# Fitting a nanobody to an Aliivibrio protein

The surface covered by this nanobody lay where a helix met strands and loops on a putative DNA-damage-inducible protein from Aliivibrio. The helix mixed acidic and hydrophobic side chains, while the strands offered methionine, leucine and backbone groups capable of hydrogen bonding.

Target sequence: MIYFPYILYKNVLVIYTVNCEVIMRIEMILNSALLPKNGTALIQQEMECRVWQRYPDARIRLRKGTSNHLEIYAPKNDKEAANKLIEEMFNDAEEWLYV

Starting nanobody: DVQLVESGGGLVQAGGSLRVSCAASGRTSSLKQTGWFRQAPGKEREFVAAITLIIGFTYYADSVKGRFTISRDSAKNTVYLQMNSLKPEDTAVYYCAAGRRLSLIHPHRPEKYNYWGQGTQVTVSS

In silico complex, binder last:
């Protein structure tokens, strides 16, 4: 796997291992016509709060559009975890979206 | 407490189009997701499409992508499946299903849905 801690201080390979870091990117497009007036901002705020606790470097981009779309760019296990965080966020929507 | 009623099924020639509807009644405010499943004779029930009811994220089985469109009318508590470019392989009983929890990871799994309609027959002739 890689990227052993011991290599950090003995070998040039440490530099190569650091360059293999993958930064999570989450992109969401919302048709906000049925949302509350501040719905897009509330969704972005809640996503940032929940996602950054586990993935502090994740890049989260939310845009208004004519469709509703969610795409997560990450390694497979992290993609599944991020989908679950967003799933739970929307299952709790009555607590934060309609305040 | 929640009833789902499908309508709009029928007989159509290959290449044609048909729109099926799922009307929800009862305690519909608890619903978070609606899905369409289908079952052909002698086959297992399979996932067709799903839509989340707050935001409207949509999911499709690979076999129907580009041909079928799921949509909703929140004012009527109704979800639609527009089926274009129909093939004989699309012949099945189409079931509407609704869930009290949203599932983004596994929208295709029947156990994620709490309520089921009785089905509507769609027959595509060659």

All structures and binding effects described here came from computational prediction, with no laboratory measurement. A script chose the mutations, and each variant was compared with the parent sequence, meaning the best design up to that point. Numbering runs sequentially along each chain and follows no antibody scheme.

## p.Ser103Phe, p.Leu104Val and p.Ile105Ala

Together, these mutations in the binder's CDR3 loop made predicted binding much weaker. In the parent sequence, Ser103 grazed target Glu87, Leu104 rested on target Ile86 and Glu87, and Ile105 lay against target Glu80, Asn83 and Lys84. Shortening the hydrophobic side chains may have loosened the hold on the helix, but the variant gave no reliable pose to inspect.

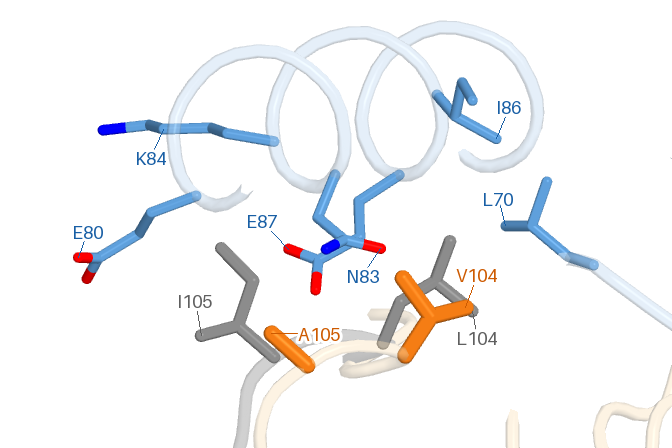
The p.Leu104Val and p.Ile105Ala mutations, with old side chains gray, new ones orange, and target residues including Asn83, Ile86 and Glu87 blue. Throughout, dashed lines are the polar contacts of just the one model drawn; only those that persist from model to model count as bonds in the text.

## p.Phe57Met and p.Arg101Ser

Predicted binding was weaker with this pair. Binder Phe57, in CDR2, had covered target Met28, Asn68, His69 and Leu70, while Arg101, in CDR3, had formed a salt bridge with target Glu88. The variant gave up both an aromatic ring and a charge, and could not be placed confidently on the target.

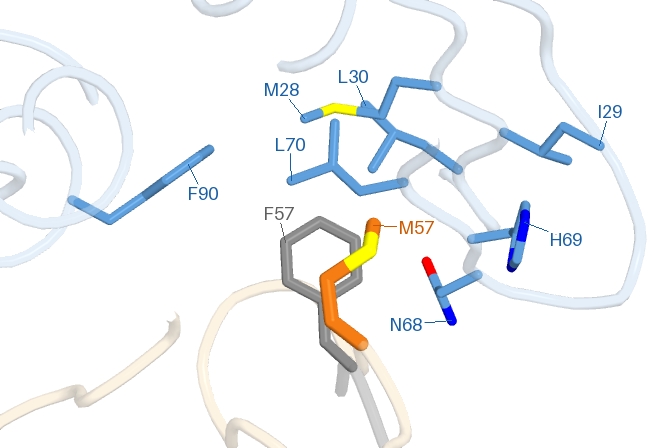
The p.Phe57Met mutation beside target Met28, Asn68, His69 and Leu70.

## p.Ile55Val

This small CDR2 mutation made predicted binding much stronger, and the variant became the parent sequence. Like isoleucine, valine touched target Leu30, Asn68 and Phe90 and made a backbone hydrogen bond to Asn68. The gains came nearby: binder Ile54 reached target Phe90, and binder Phe57 reached target Leu30. Trimming one carbon may have let the loop settle closer.

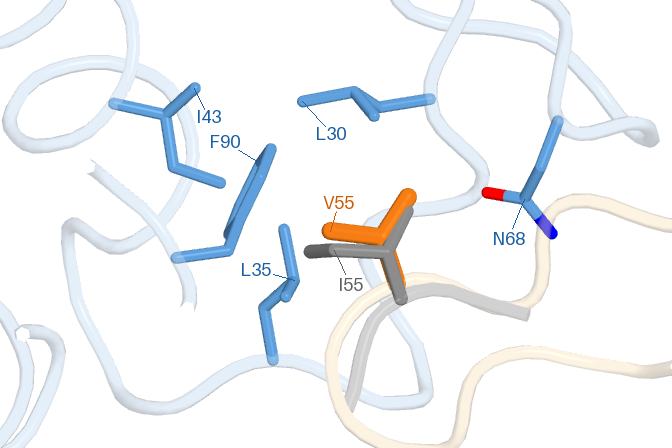
The p.Ile55Val mutation among target Leu30, Asn68 and Phe90.

## p.Thr34Met and p.Ile105Leu

The pair gave stronger predicted binding, and both mutations were carried forward. Binder position 34, in CDR1, had no lasting target contact before or after. Leu105 retained contact with target Asn83 and Lys84, adding Glu80 and a backbone hydrogen bond to Glu87. Binder Arg72 also met target Leu34. Leucine's branching may have suited the helix better, though an indirect contribution from Met34 remained possible.

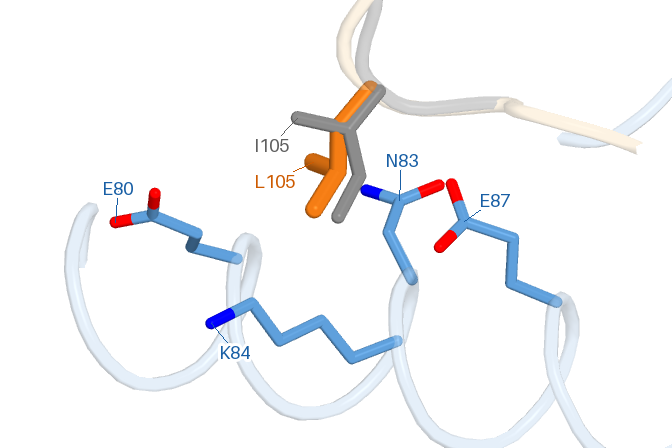
The p.Ile105Leu mutation with target Glu80, Asn83, Lys84 and Glu87.

## p.Val55Thr, p.Gly56Asn and p.Leu104Glu

Predicted binding became much weaker with these polar replacements. In CDR2, Thr55 lost valine's contact and backbone hydrogen bond with target Asn68, although Asn56 now leaned on that residue. Binder Glu104 only brushed the target where leucine had sat against Ile86 and Glu87. A carboxylate probably fitted poorly between hydrophobic and acidic neighbors, but its effect was not isolated.

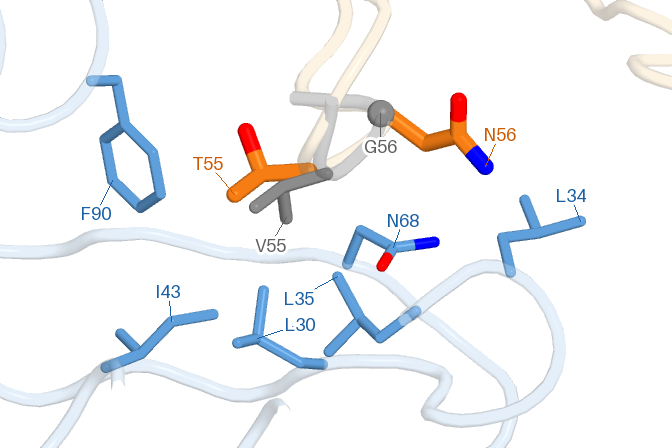
The p.Val55Thr and p.Gly56Asn mutations near target Leu30, Asn68 and Phe90.

## p.Leu104Phe

On its own, this CDR3 mutation led to weaker predicted binding. The ring preserved leucine's contacts with target Ile86 and Glu87 and extended to Leu70 and Phe90. The backbone hydrogen bond to Glu87 survived too, so the contacts did not explain the decline.

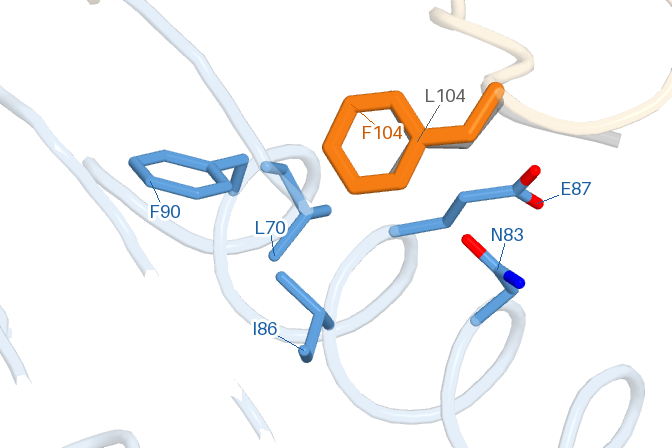
The p.Leu104Phe mutation facing target Leu70, Ile86, Glu87 and Phe90.

## p.Gly56Pro and p.Leu102Trp

This variant had much weaker predicted binding. In CDR3, Trp102 lay against target Phe90 and Asn91 but lost leucine's contact with Glu87. In CDR2, Pro56 gained target Leu34 and a backbone hydrogen bond to Asn68, yet binder Val55 lost its own bond to Asn68 and its contact with target Leu30. Binder Ile54 shifted from target Phe90 to Ala93. Rigid proline, bulky tryptophan or both may have displaced the loop.

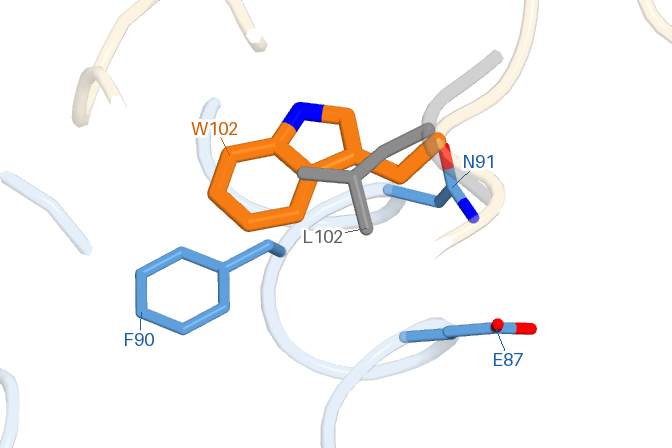
The p.Leu102Trp mutation beside target Glu87, Phe90 and Asn91.

## p.Phe57Tyr

Adding a hydroxyl to this CDR2 ring left predicted binding much weaker. Tyrosine still covered target Met28, Asn68, His69 and Leu70, but lost Leu30 and formed no hydrogen bond to the target. One plausible cost was burying a polar group without a partner.

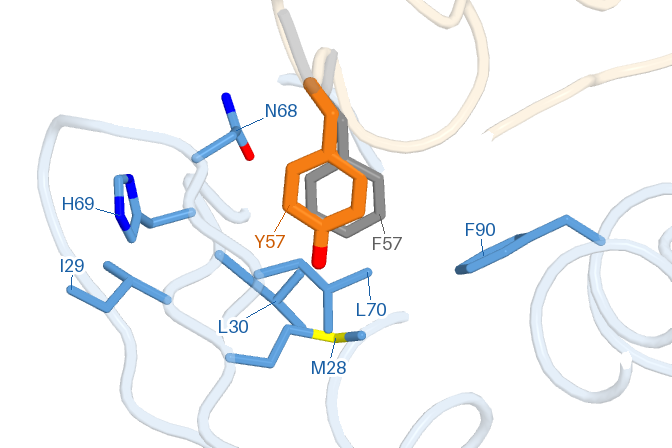
The p.Phe57Tyr mutation with target Met28, Leu30, Asn68, His69 and Leu70.

## p.Thr52Leu, p.Phe57Tyr and p.Leu104Phe

Combined, these mutations produced stronger predicted binding, and all three entered the parent sequence. Binder Tyr57 gave up phenylalanine's contacts with target Leu30 and Leu70, but this time hydrogen-bonded to the backbone of target Ile29 and His69. Binder Phe104 stretched from target Ile86, Glu87 and Phe90 on the helix to Met28 and Leu70 on the strands. Binder Thr58 took over from Val55 in making a backbone hydrogen bond to target Asn68.

Position 52, in the binder's CDR2, made no steady target contact as either residue. Leucine there may have reshaped the loop, or the two rings, each unfavorable alone, may have accommodated one another. The gain could be assigned only to the combination.

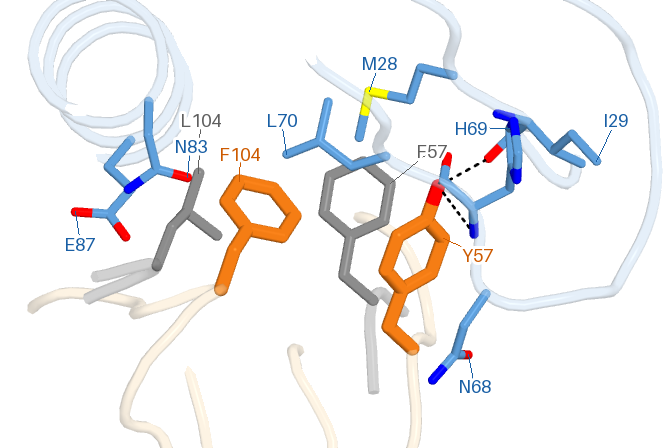
The p.Phe57Tyr and p.Leu104Phe mutations among target Met28, Ile29, His69, Leu70 and Glu87.

## p.Arg101Ala

Predicted binding was essentially unchanged by this CDR3 mutation, and the parent sequence kept arginine. Alanine lost the salt bridge to target Glu88 and barely reached Asn91, which arginine had rested against. The bridge apparently contributed little, as often happens when water competes for charged groups.

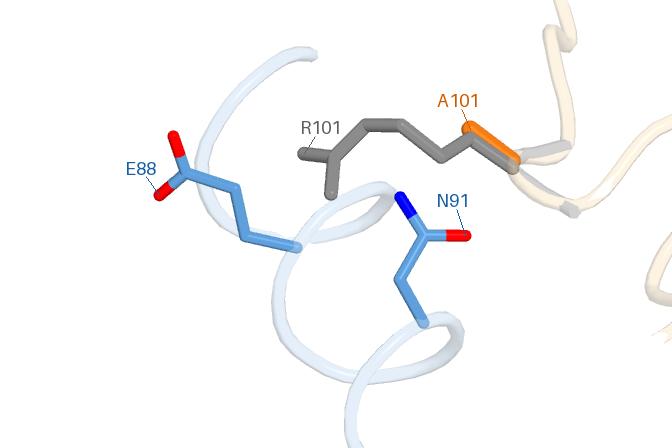
The p.Arg101Ala mutation opposite target Glu88 and Asn91.

## p.Ile54Leu, p.Tyr59Asn and p.Leu102Glu

Much weaker predicted binding followed these mutations, and no dependable pose emerged. Binder Ile54 and Leu102 had both contacted target Phe90, while Tyr59 in CDR2 only skimmed target Asn68. Leu102 had also touched target Glu87, so glutamate there may have traded hydrophobic contact for charge repulsion, though the other mutations could have contributed.

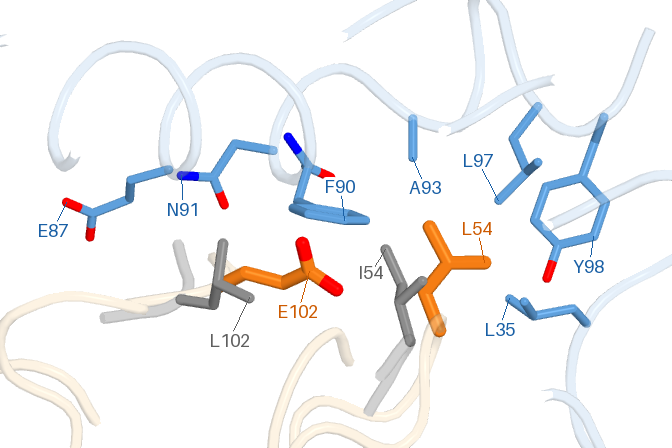
The p.Ile54Leu and p.Leu102Glu mutations around target Glu87, Phe90 and Asn91.

## p.Lys32Pro and p.Phe104Tyr

With this pair, predicted binding was far weaker. Binder Lys32, in CDR1, had touched target Asn91 and formed a salt bridge with Glu94. Proline removed that charge, while tyrosine added a hydroxyl to a ring that had sat in largely hydrophobic surroundings. Either could have been costly, and the variant's placement was too uncertain to say more.

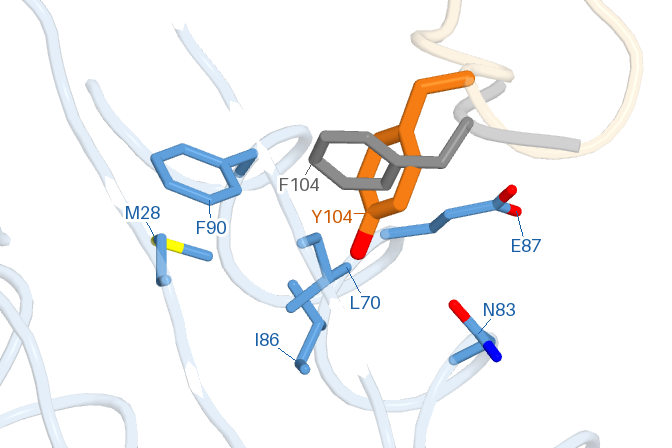
The p.Phe104Tyr mutation near target Met28, Leu70, Ile86 and Phe90.

## p.Val55Ile, p.Tyr59Val and p.Leu102Ile

These mutations also made predicted binding much weaker. Binder Ile55 added target Leu35, but Ile102 lost target Glu87, and Val59 had no steady contact. Binder Ile54 moved from target Phe90 to Tyr98, and binder Tyr57 left target Met28. The shifts suggested that side-chain shape mattered even when hydrophobic character was preserved.

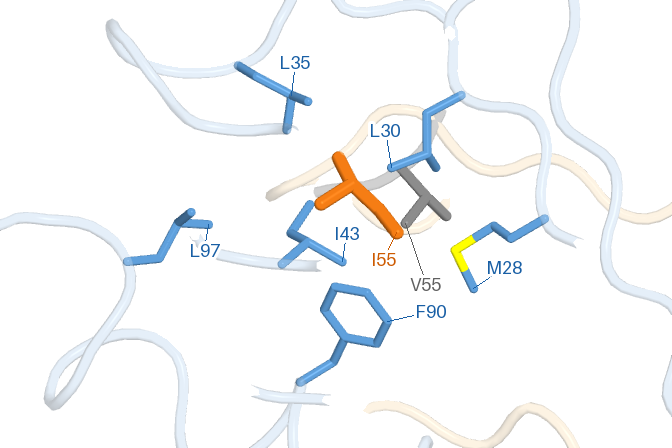
The p.Val55Ile mutation with target Leu30, Leu35 and Phe90.

## p.Tyr57Arg

Arginine at this CDR2 position gave far weaker predicted binding. It merely grazed target Asn68 and Leu70, losing tyrosine's close fit and its hydrogen bonds to the strand backbone. Binder Thr58, Leu102 and Phe104 lost contacts as well, suggesting that the flat ring had helped seat both loops.

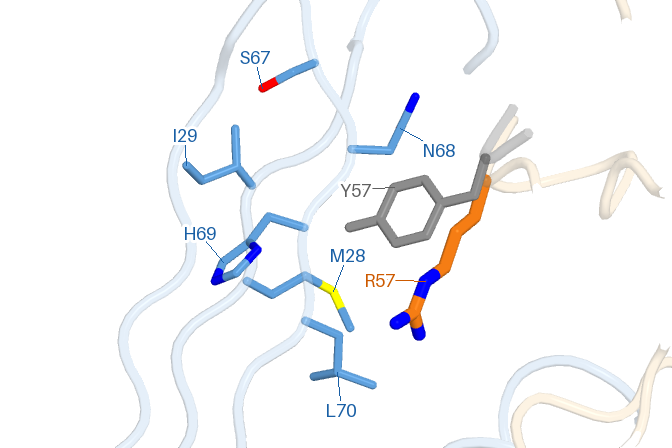
The p.Tyr57Arg mutation beside target Met28, Ile29, Asn68, His69 and Leu70.

## p.Arg101Tyr

This CDR3 mutation left predicted binding about the same and was not retained. Tyrosine maintained contact with target Asn91 without the salt bridge to Glu88, again implying that the charge was dispensable.

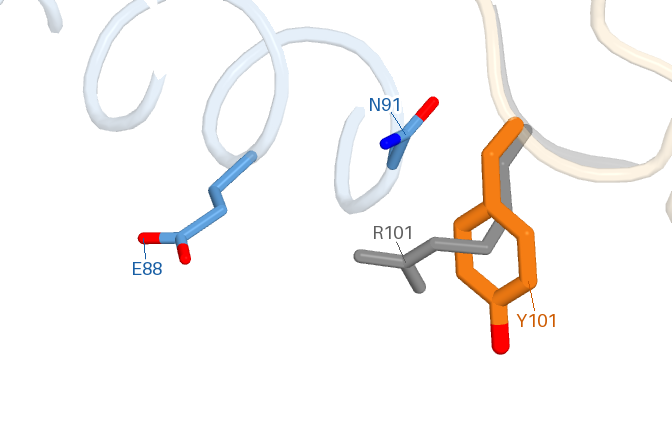
The p.Arg101Tyr mutation next to target Glu88 and Asn91.

## p.Val55Gln, p.Ser103Glu and p.Phe104Val

Predicted binding was much weaker for this variant, which had no trustworthy pose. Glutamine replaced a hydrophobic partner of target Phe90, glutamate introduced negative charge where serine had brushed target Glu87, and valine was probably too short to span helix and strands. Their individual costs could not be separated.

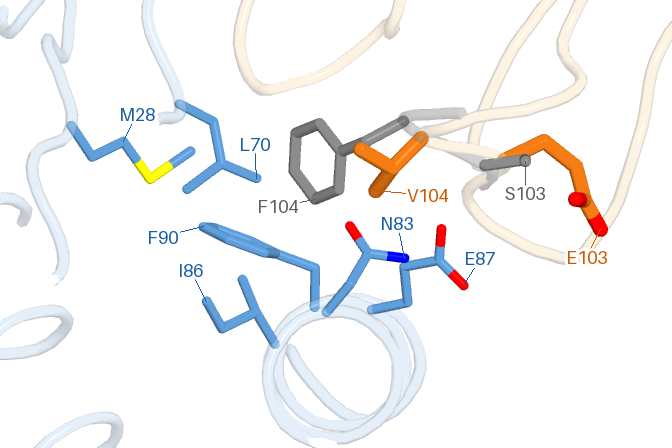
The p.Phe104Val and p.Ser103Glu mutations, overlaid on the parent sequence's pose, with target Met28, Leu70, Glu87 and Phe90.

## The resulting design

The best design carried p.Thr34Met, p.Thr52Leu, p.Ile55Val, p.Phe57Tyr, p.Leu104Phe and p.Ile105Leu. Its predicted binding was much stronger than the starting nanobody's, and its interface was modelled with confidence.

Final sequence: DVQLVESGGGLVQAGGSLRVSCAASGRTSSLKQMGWFRQAPGKEREFVAAILLIVGYTYYADSVKGRFTISRDSAKNTVYLQMNSLKPEDTAVYYCAAGRRLSFLHPHRPEKYNYWGQGTQVTVSS

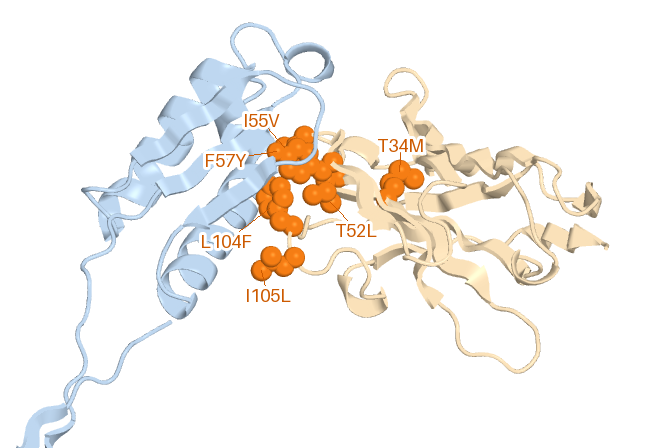
The final complex, with the target pale blue, the binder pale orange and side chains that differ from the start shown as orange spheres.

## What this target wanted from a binder

The predictions favored closely fitted hydrophobic side chains around target Phe90, supplied by binder Ile54, Val55, Leu102 and Phe104. Valine in place of isoleucine at 55 was the clearest single gain. Against the strands, they favored an aromatic ring at binder position 57, although Tyr57 and Phe104 helped only when introduced together with Leu52.

Along the helix, the best design retained binder Lys32 opposite target Glu94 and binder Leu105 against target Asn83, though neither was tested alone. Binder position 101 was permissive, accepting arginine, alanine or tyrosine.

The predictions disfavored arginine at binder position 57. With less certainty, because the mutations came in groups, they also argued against polar residues at 55, glutamate at 102 through 104, valine or tyrosine at 104, and proline at 32 or 56.